Interviewer: The target is a Suppressor of forked domain-containing protein from Hexapoda, possibly just one domain: MTEERLHIDWGNDKLYRTQKLVEKNPYDLESWSLLLREAQTKHISEVRALYEHLIGIFPNASRYWRIYIEHEVNMLADEIQKL

The starting design is a 94-residue minibinder: NNFGELSDSEFAILYALLIFARQKTKDPEIKKEVVNFVRKPLNNPEAFEEKMKEMLKLISKESFLEFLEEMAKESKNPKLKKAFEEAIRELRAQ

Predicted starting complex, target first:
């Protein structure tokens, strides 16, 4: 098992504990909701692995795909405005 | 409200398209078209296939299929890999 898969600098002990909860129980949806609210405030490069892990667990959950794709598209749109 | 949803393969296509736009083109106008396209199916899934055909004319279907094959090959997540493989089959059937 590879513990290095979900390396994110949350800057907050509560969020590190919340990440440990979903690593222990991947079906802890309330903890996922908390992590995802905070992940959306980060640069996509910091959280892409978290999103990919989540989609790997729940590939049929359109809500999680939407959060991920919206973050990616907003990042690309922001990059374009800097050009 | 539209209660239709994108499939796993359709979400994988949108994701791959965003990464393709970031990595495979430097033209900001093509990047803008990809952004505009991705946002439309997120809000209206029922027109996905027809709109995707228009996008593939812009960016080259062959180039995008090569990129999808690369993403499927390099994906370490088996469920995501499967979504890319299904996306490849769906686009080739068009």
């Amino acid at each position: 098992m590879t513990e290095e898969r979900l390396h994110i600098d949350w800057g907050n002990d509560k969020l590190y504990r919340t990440q440990k909860l979903v690593e222990k129980n991947p079906y802890d949806l309330e903890s996922w909701s908390l992590l995802l609210r905070e992940a959306q405030t980060k640069h996509i490069s910091e959280v892409r692995a978290l999103y990919e892990h989540l989609i790997g667990i729940f590939p049929n959950a359109s809500r999680y795909w939407r959060i991920y794709i919206e973050h990616e598209v907003n990042m690309l749109a922001d990059e374009i405005q800097k050009l | 409200n539209n209660f239709g949803e994108l499939s796993d393969s359709e979400f994988a296509i949108l994701y791959a398209l965003l990464i393709f736009a970031r990595q495979k083109t430097k033209d900001p106008e093509i990047k803008k078209e990809v952004v505009n396209f991705v946002r439309k199916p997120l809000n209206n899934p029922e027109a996905f296939e027809e709109k995707m055909k228009e996008m593939l004319k812009l960016i080259s279907k062959e180039s995008f299929l090569e990129f999808l094959e690369e993403m499927a090959k390099e994906s370490k997540n088996p469920k995501l890999k499967k979504a890319f493989e299904e996306a490849i089959r769906e686009l080739r059937a068009q």

How does it sit?

Designer: Every structure and outcome here is computed, not measured. On binder helix 1, Phe11, Leu14, Tyr15 and Leu18 cover the target from Ser62 to Val73, while Arg22 forms salt bridges with target Glu72 and Glu79. Helix 2 follows the target from Arg66 to Leu83, and helix 5 reaches target Gly56, Pro59 and Trp65. Residues are the binder's unless assigned to the target.

Interviewer: What happens in the first trial, V35G with L80I?

Designer: Predicted affinity decreases sharply. Val35 packs against target Val73, Leu76 and Ala77, and Leu80 against target Trp65, but the variant has no reliable pose. Glycine removes a hydrophobic side chain and may loosen helix 2, though either edit could be responsible.

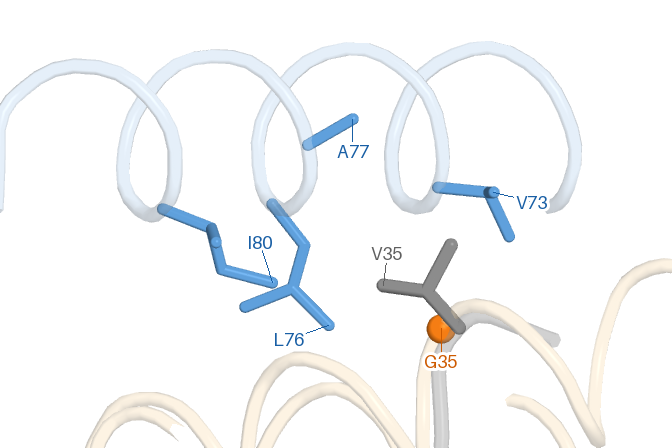
V35G beside target Val73, Leu76, Ala77 and Ile80, with the old side chain gray, the new orange and the target blue. These views use one predicted model apiece and draw its polar contacts as dashes; the text goes by what most predictions agree on, which may be fewer bonds.

Interviewer: And L18I with N77P?

Designer: The pair is expected to enhance affinity. Ile18 retains leucine's contacts with target Glu72 and Val73 and adds Leu76, so its branching may suit this largely hydrophobic patch. Pro77 gives up a hydrogen bond to the backbone of target Glu52, while Lys79 gains one to that of target Phe58. Neither edit can be credited alone, and both enter the running best.

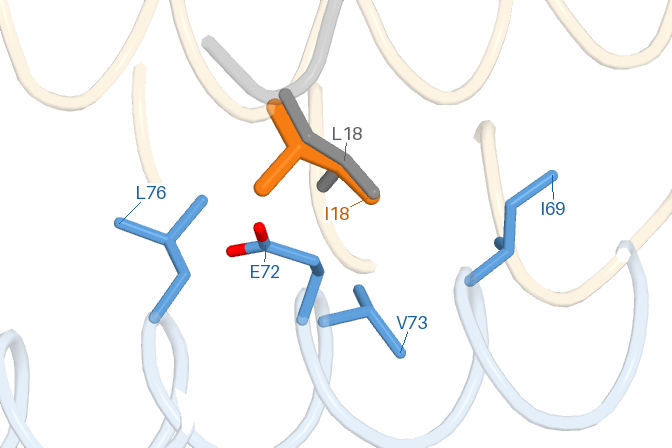
L18I with target Ile69, Glu72, Val73 and Leu76.

Interviewer: What about A21E and V35Y?

Designer: The predicted effect is strongly negative. Position 21 only grazes target Leu76 either way. Tyr35 reaches target Ile80 but leaves Val73 and Ala77, and the distant salt bridge from Glu5 to target Arg66 disappears. The ring may be too bulky to let the helices settle.

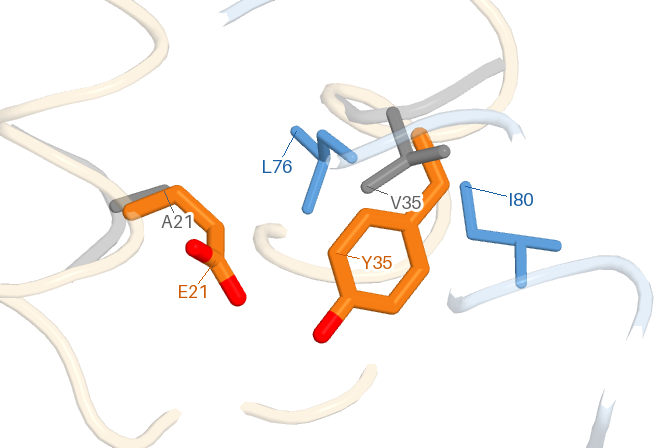
V35Y and A21E near target Leu76 and Ile80, with the old binder laid onto the new pose.

Interviewer: How do R22K and R39M fare?

Designer: They are expected to reduce affinity. Lys22 still pairs with target Glu72, but loses that residue's backbone and the bridge to target Glu79. Met39 drops the hydrogen bond to target Asn74. Arginine's broad, charged tip probably serves polar partners better than either replacement.

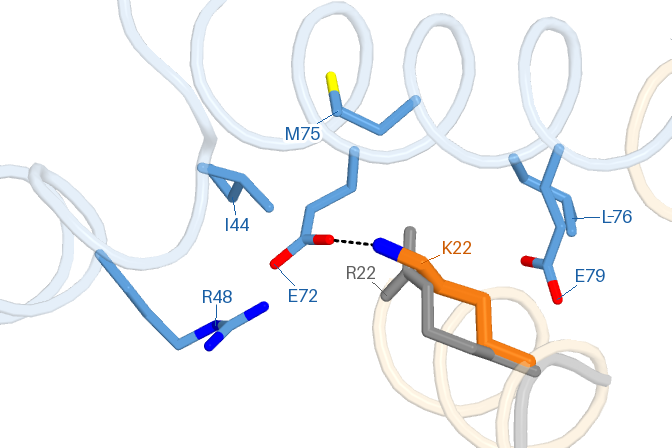
R22K among target Arg48, Glu72, Leu76 and Glu79.

Interviewer: Next, K31V with R39T?

Designer: These are predicted to be very damaging. On helix 2, Val31 keeps target Ile80 but exchanges Leu83 for Leu76, and Thr39 has no stable contact where arginine bonded to target Asn74. Both replacements are shorter, suggesting that reach matters.

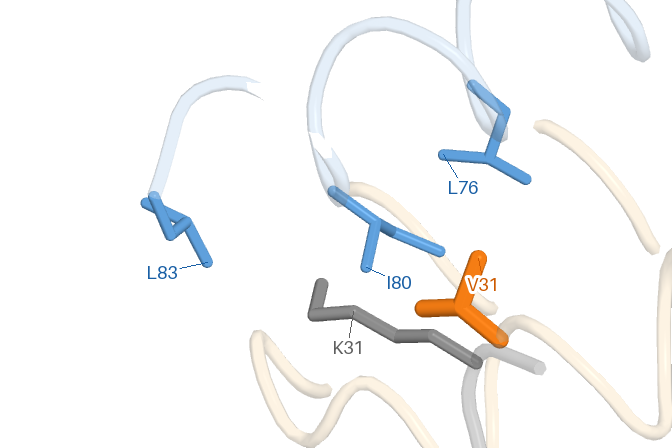
K31V facing target Leu76, Ile80 and Leu83.

Interviewer: What do F11N and K79M do?

Designer: Predicted affinity decreases. Phe11 spans target Ser62, Trp65, Arg66 and Ile69, whereas the small, polar Asn11 retains only Trp65 and Ile69. Met79 rests on target Pro59 but cannot make lysine's hydrogen bond to the target backbone at Phe58.

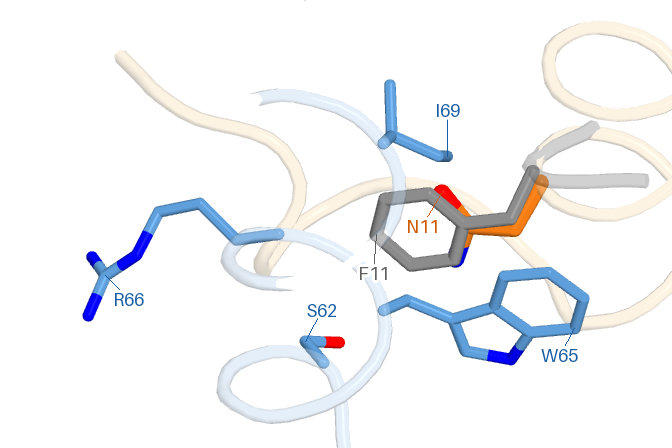
F11N with target Ser62, Trp65, Arg66 and Ile69.

Interviewer: And R22T with L80M?

Designer: The predicted effect is negative. Short, neutral Thr22 loses the bridges to target Glu72 and Glu79. Met80 stays on target Trp65, trading Glu52 for Ile69. The lost charge pairing is a plausible cause, but the edits aren't separated.

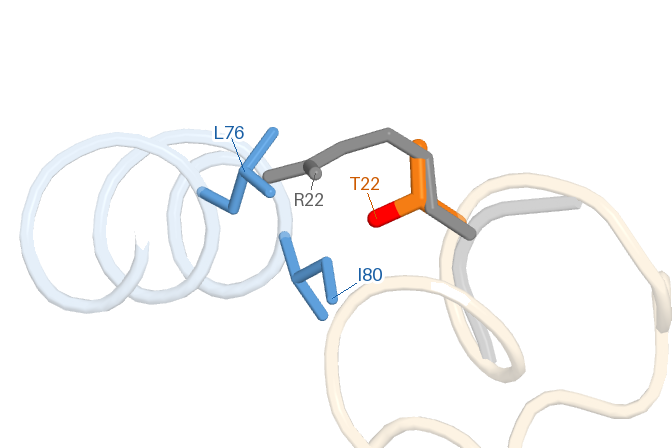
R22T near target Leu76 and Ile80, with the old binder laid onto the new pose.

Interviewer: How about F11M and L42Q?

Designer: That combination is expected to reduce affinity. Met11 holds only target Trp65, so a flexible hydrophobic chain seems a poor substitute for the ring. At the end of helix 2, polar Gln42 loses both Leu42's packing on target Ile69 and its backbone hydrogen bond to target Arg66.

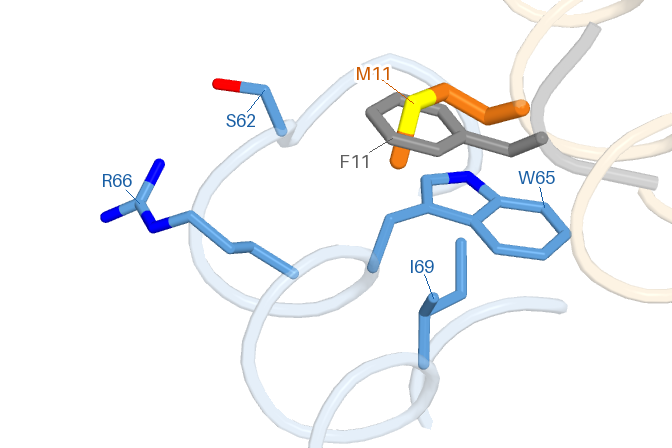
F11M against target Ser62, Trp65, Arg66 and Ile69.

Interviewer: What comes of R22V with K31E?

Designer: Predicted affinity decreases steeply, and the binder cannot be placed with confidence. Valine cannot form Arg22's salt bridges, and glutamate replaces the lysine lying along target Ile80 and Leu83. Removing positive charge and adding negative charge near target Glu79 may be unfavorable.

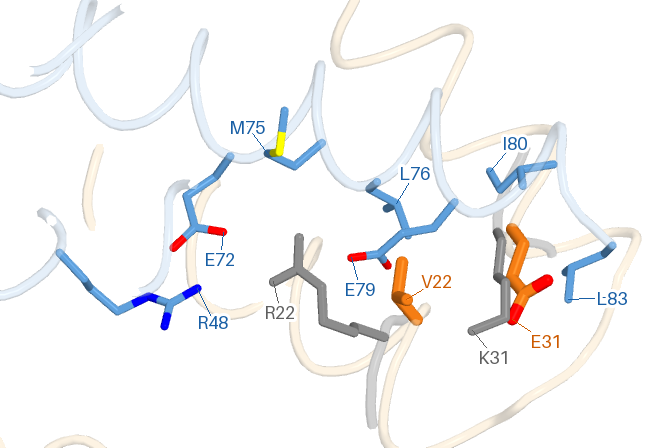
R22V and K31E near target Glu72, Glu79, Ile80 and Leu83, with the variant laid onto the earlier pose.

Interviewer: And I18W plus V38F?

Designer: They are predicted to be severely damaging. Ile18 and Val38 both meet target Val73, from neighboring helices. With two large rings there, no dependable pose emerges, perhaps because they crowd the same spot.

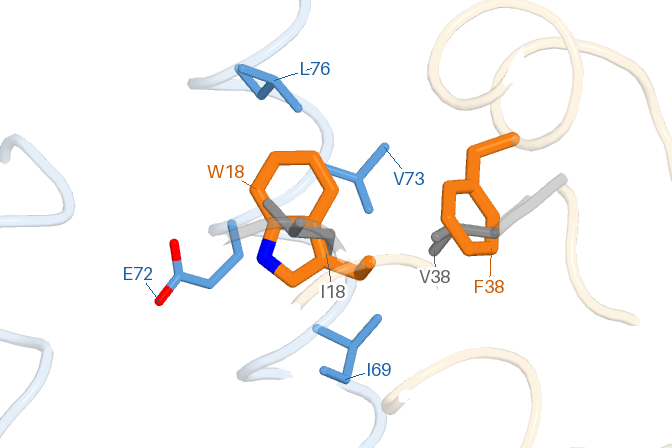
I18W and V38F around target Ile69, Glu72, Val73 and Leu76.

Interviewer: What about I18V with R22I?

Designer: The predicted effect is heavily negative, and the pose changes. Val18 keeps only target Val73, while Ile22 lands on target Arg66 and Ile69, away from the glutamates. Less packing and no salt bridges may leave helix 1 poorly anchored.

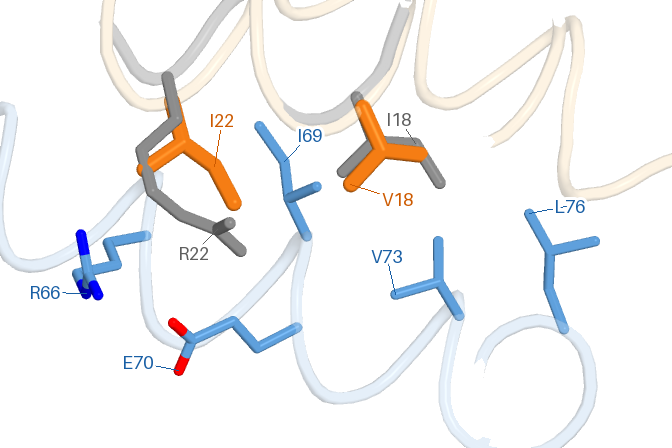
R22I and I18V by target Arg66, Ile69 and Val73, with the old binder laid onto the new pose.

Interviewer: Then K32M and V35K?

Designer: They are expected to reduce affinity greatly. Met32 loses lysine's contact with target Ile80. Lys35 leaves target Val73 and Leu76, lying along Ala77, Ile80 and Gln81 instead. A long, charged side chain probably fits valine's hydrophobic seat badly.

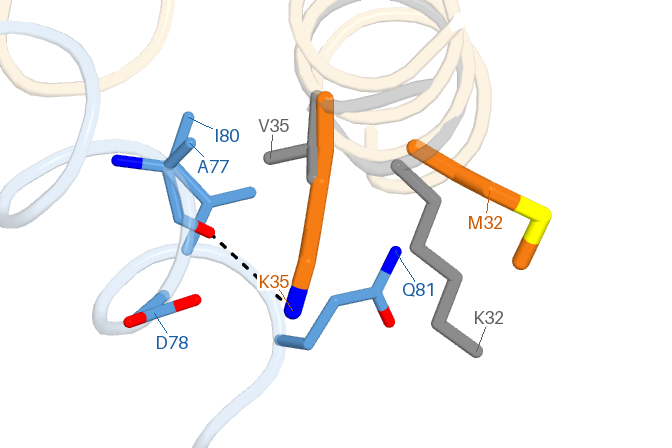
V35K and K32M near target Ala77, Ile80 and Gln81, with the old binder laid onto the new pose.

Interviewer: How do I19Y and L80M fare?

Designer: Predicted affinity increases. Ile19 hardly reaches target Glu72, whereas Tyr19 packs against it and hydrogen-bonds to both it and target Arg48, as a hydroxyl that can donate and accept allows. Met80 keeps target Glu52 and Trp65 and adds Tyr68. L80M also appeared in a losing pair, with R22T, so its own contribution is uncertain. Both edits join the running best.

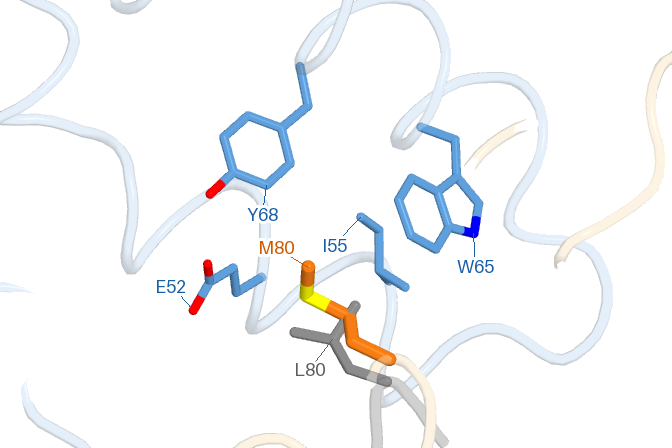
L80M among target Glu52, Ile55, Trp65 and Tyr68.

Interviewer: What happens with F11S and K79R?

Designer: The predicted effect is negative. Little Ser11 touches only target Trp65, and Glu5 loses its bridge to target Arg66. Arg79 still bonds to the target backbone, at Phe58 and Pro59 rather than Ile55 and Phe58, so the missing ring seems the likelier cause.

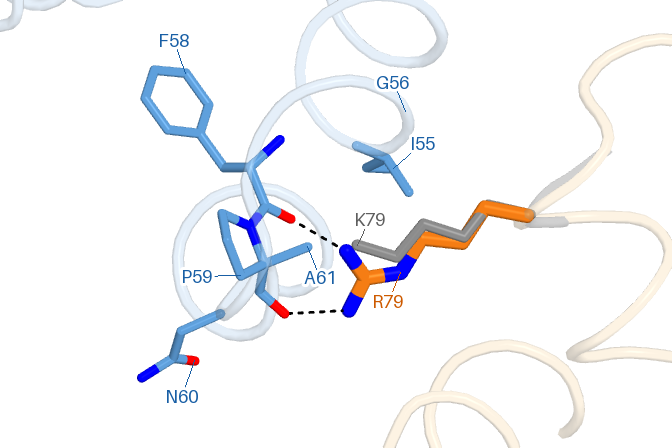
K79R beside target Ile55, Gly56, Phe58 and Pro59.

Interviewer: And Y15M with I18W?

Designer: These are predicted to be highly damaging, leaving no trustworthy pose. Methionine cannot supply Tyr15's hydrogen bond to target Tyr68 or its ring against target Glu72. Tryptophan again replaces the compact Ile18, which suggests crowding, although it is never tried alone.

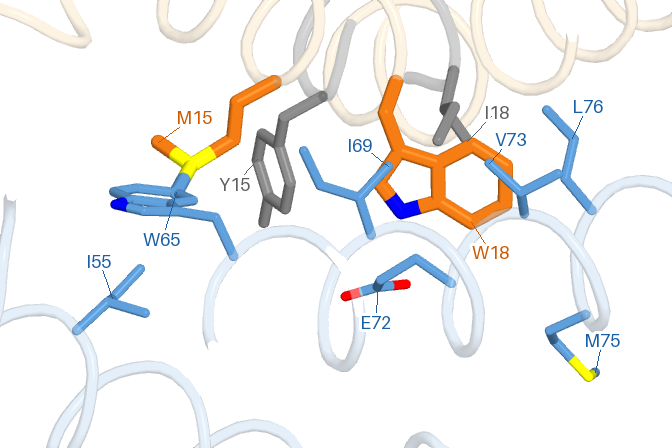
I18W and Y15M near target Trp65, Ile69, Glu72, Val73 and Leu76.

Interviewer: What about D8L and K79N?

Designer: Predicted affinity decreases. Leu8 replaces aspartate's hydrogen bond to target Trp65 with packing. The shorter Asn79 bonds to the target backbone at Gly56 instead of Ile55 and Phe58. Tyr15 also loses target Tyr68 and Glu72, which these local changes don't readily explain.

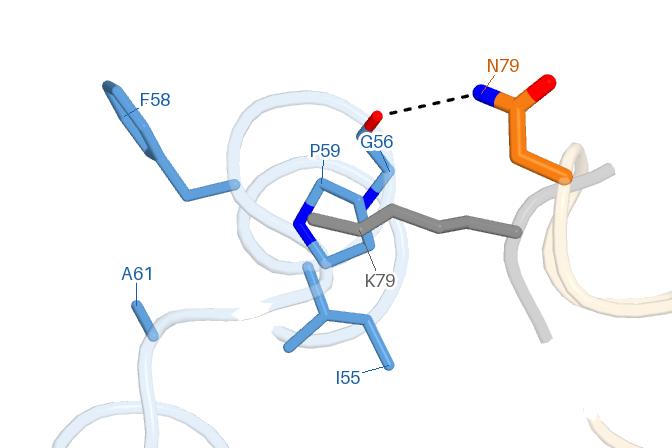
K79N with target Ile55, Gly56, Phe58 and Pro59.

Interviewer: Which design is best overall?

Designer: The one carrying L18I, I19Y, N77P and L80M. Its modelled interface is confident, and its predicted affinity is far above the starting design's.

Its sequence is: NNFGELSDSEFAILYALIYFARQKTKDPEIKKEVVNFVRKPLNNPEAFEEKMKEMLKLISKESFLEFLEEMAKESKPPKMKKAFEEAIRELRAQ

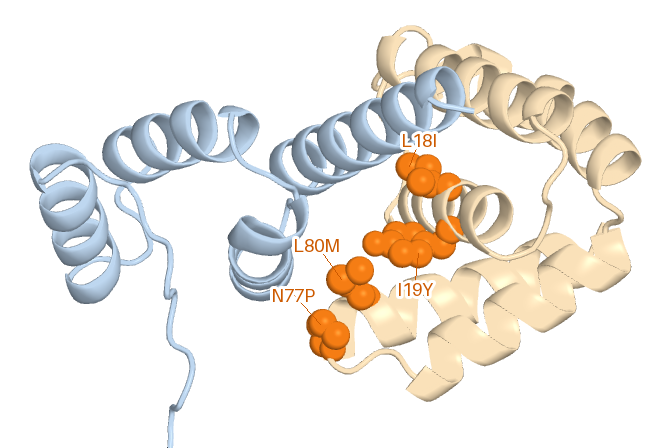
The final complex, with the target pale blue, the binder pale orange and the changed side chains as orange spheres.

Interviewer: So what does this target want from a binder?

Designer: Since the edits came in pairs, single-position preferences are inferences. The predictions favor an aromatic Phe11 over target Trp65 and Ile69, and compact hydrophobic residues at 18, 35 and 38 around target Val73, with Leu42 on target Ile69. For the polar edge, they favor Tyr15 bonding to target Tyr68, Tyr19 linking target Arg48 and Glu72, and Arg22 bridging target Glu72 and Glu79. Long side chains suit the margins: Lys31 on target Ile80 and Leu83, Arg39 at target Asn74, and Lys79 at the target backbone near Phe58. Position 80 takes a hydrophobic leucine or methionine against target Trp65. The predictions argue against large rings around target Val73, glycine or charge at 35, and giving up Phe11 or Arg22.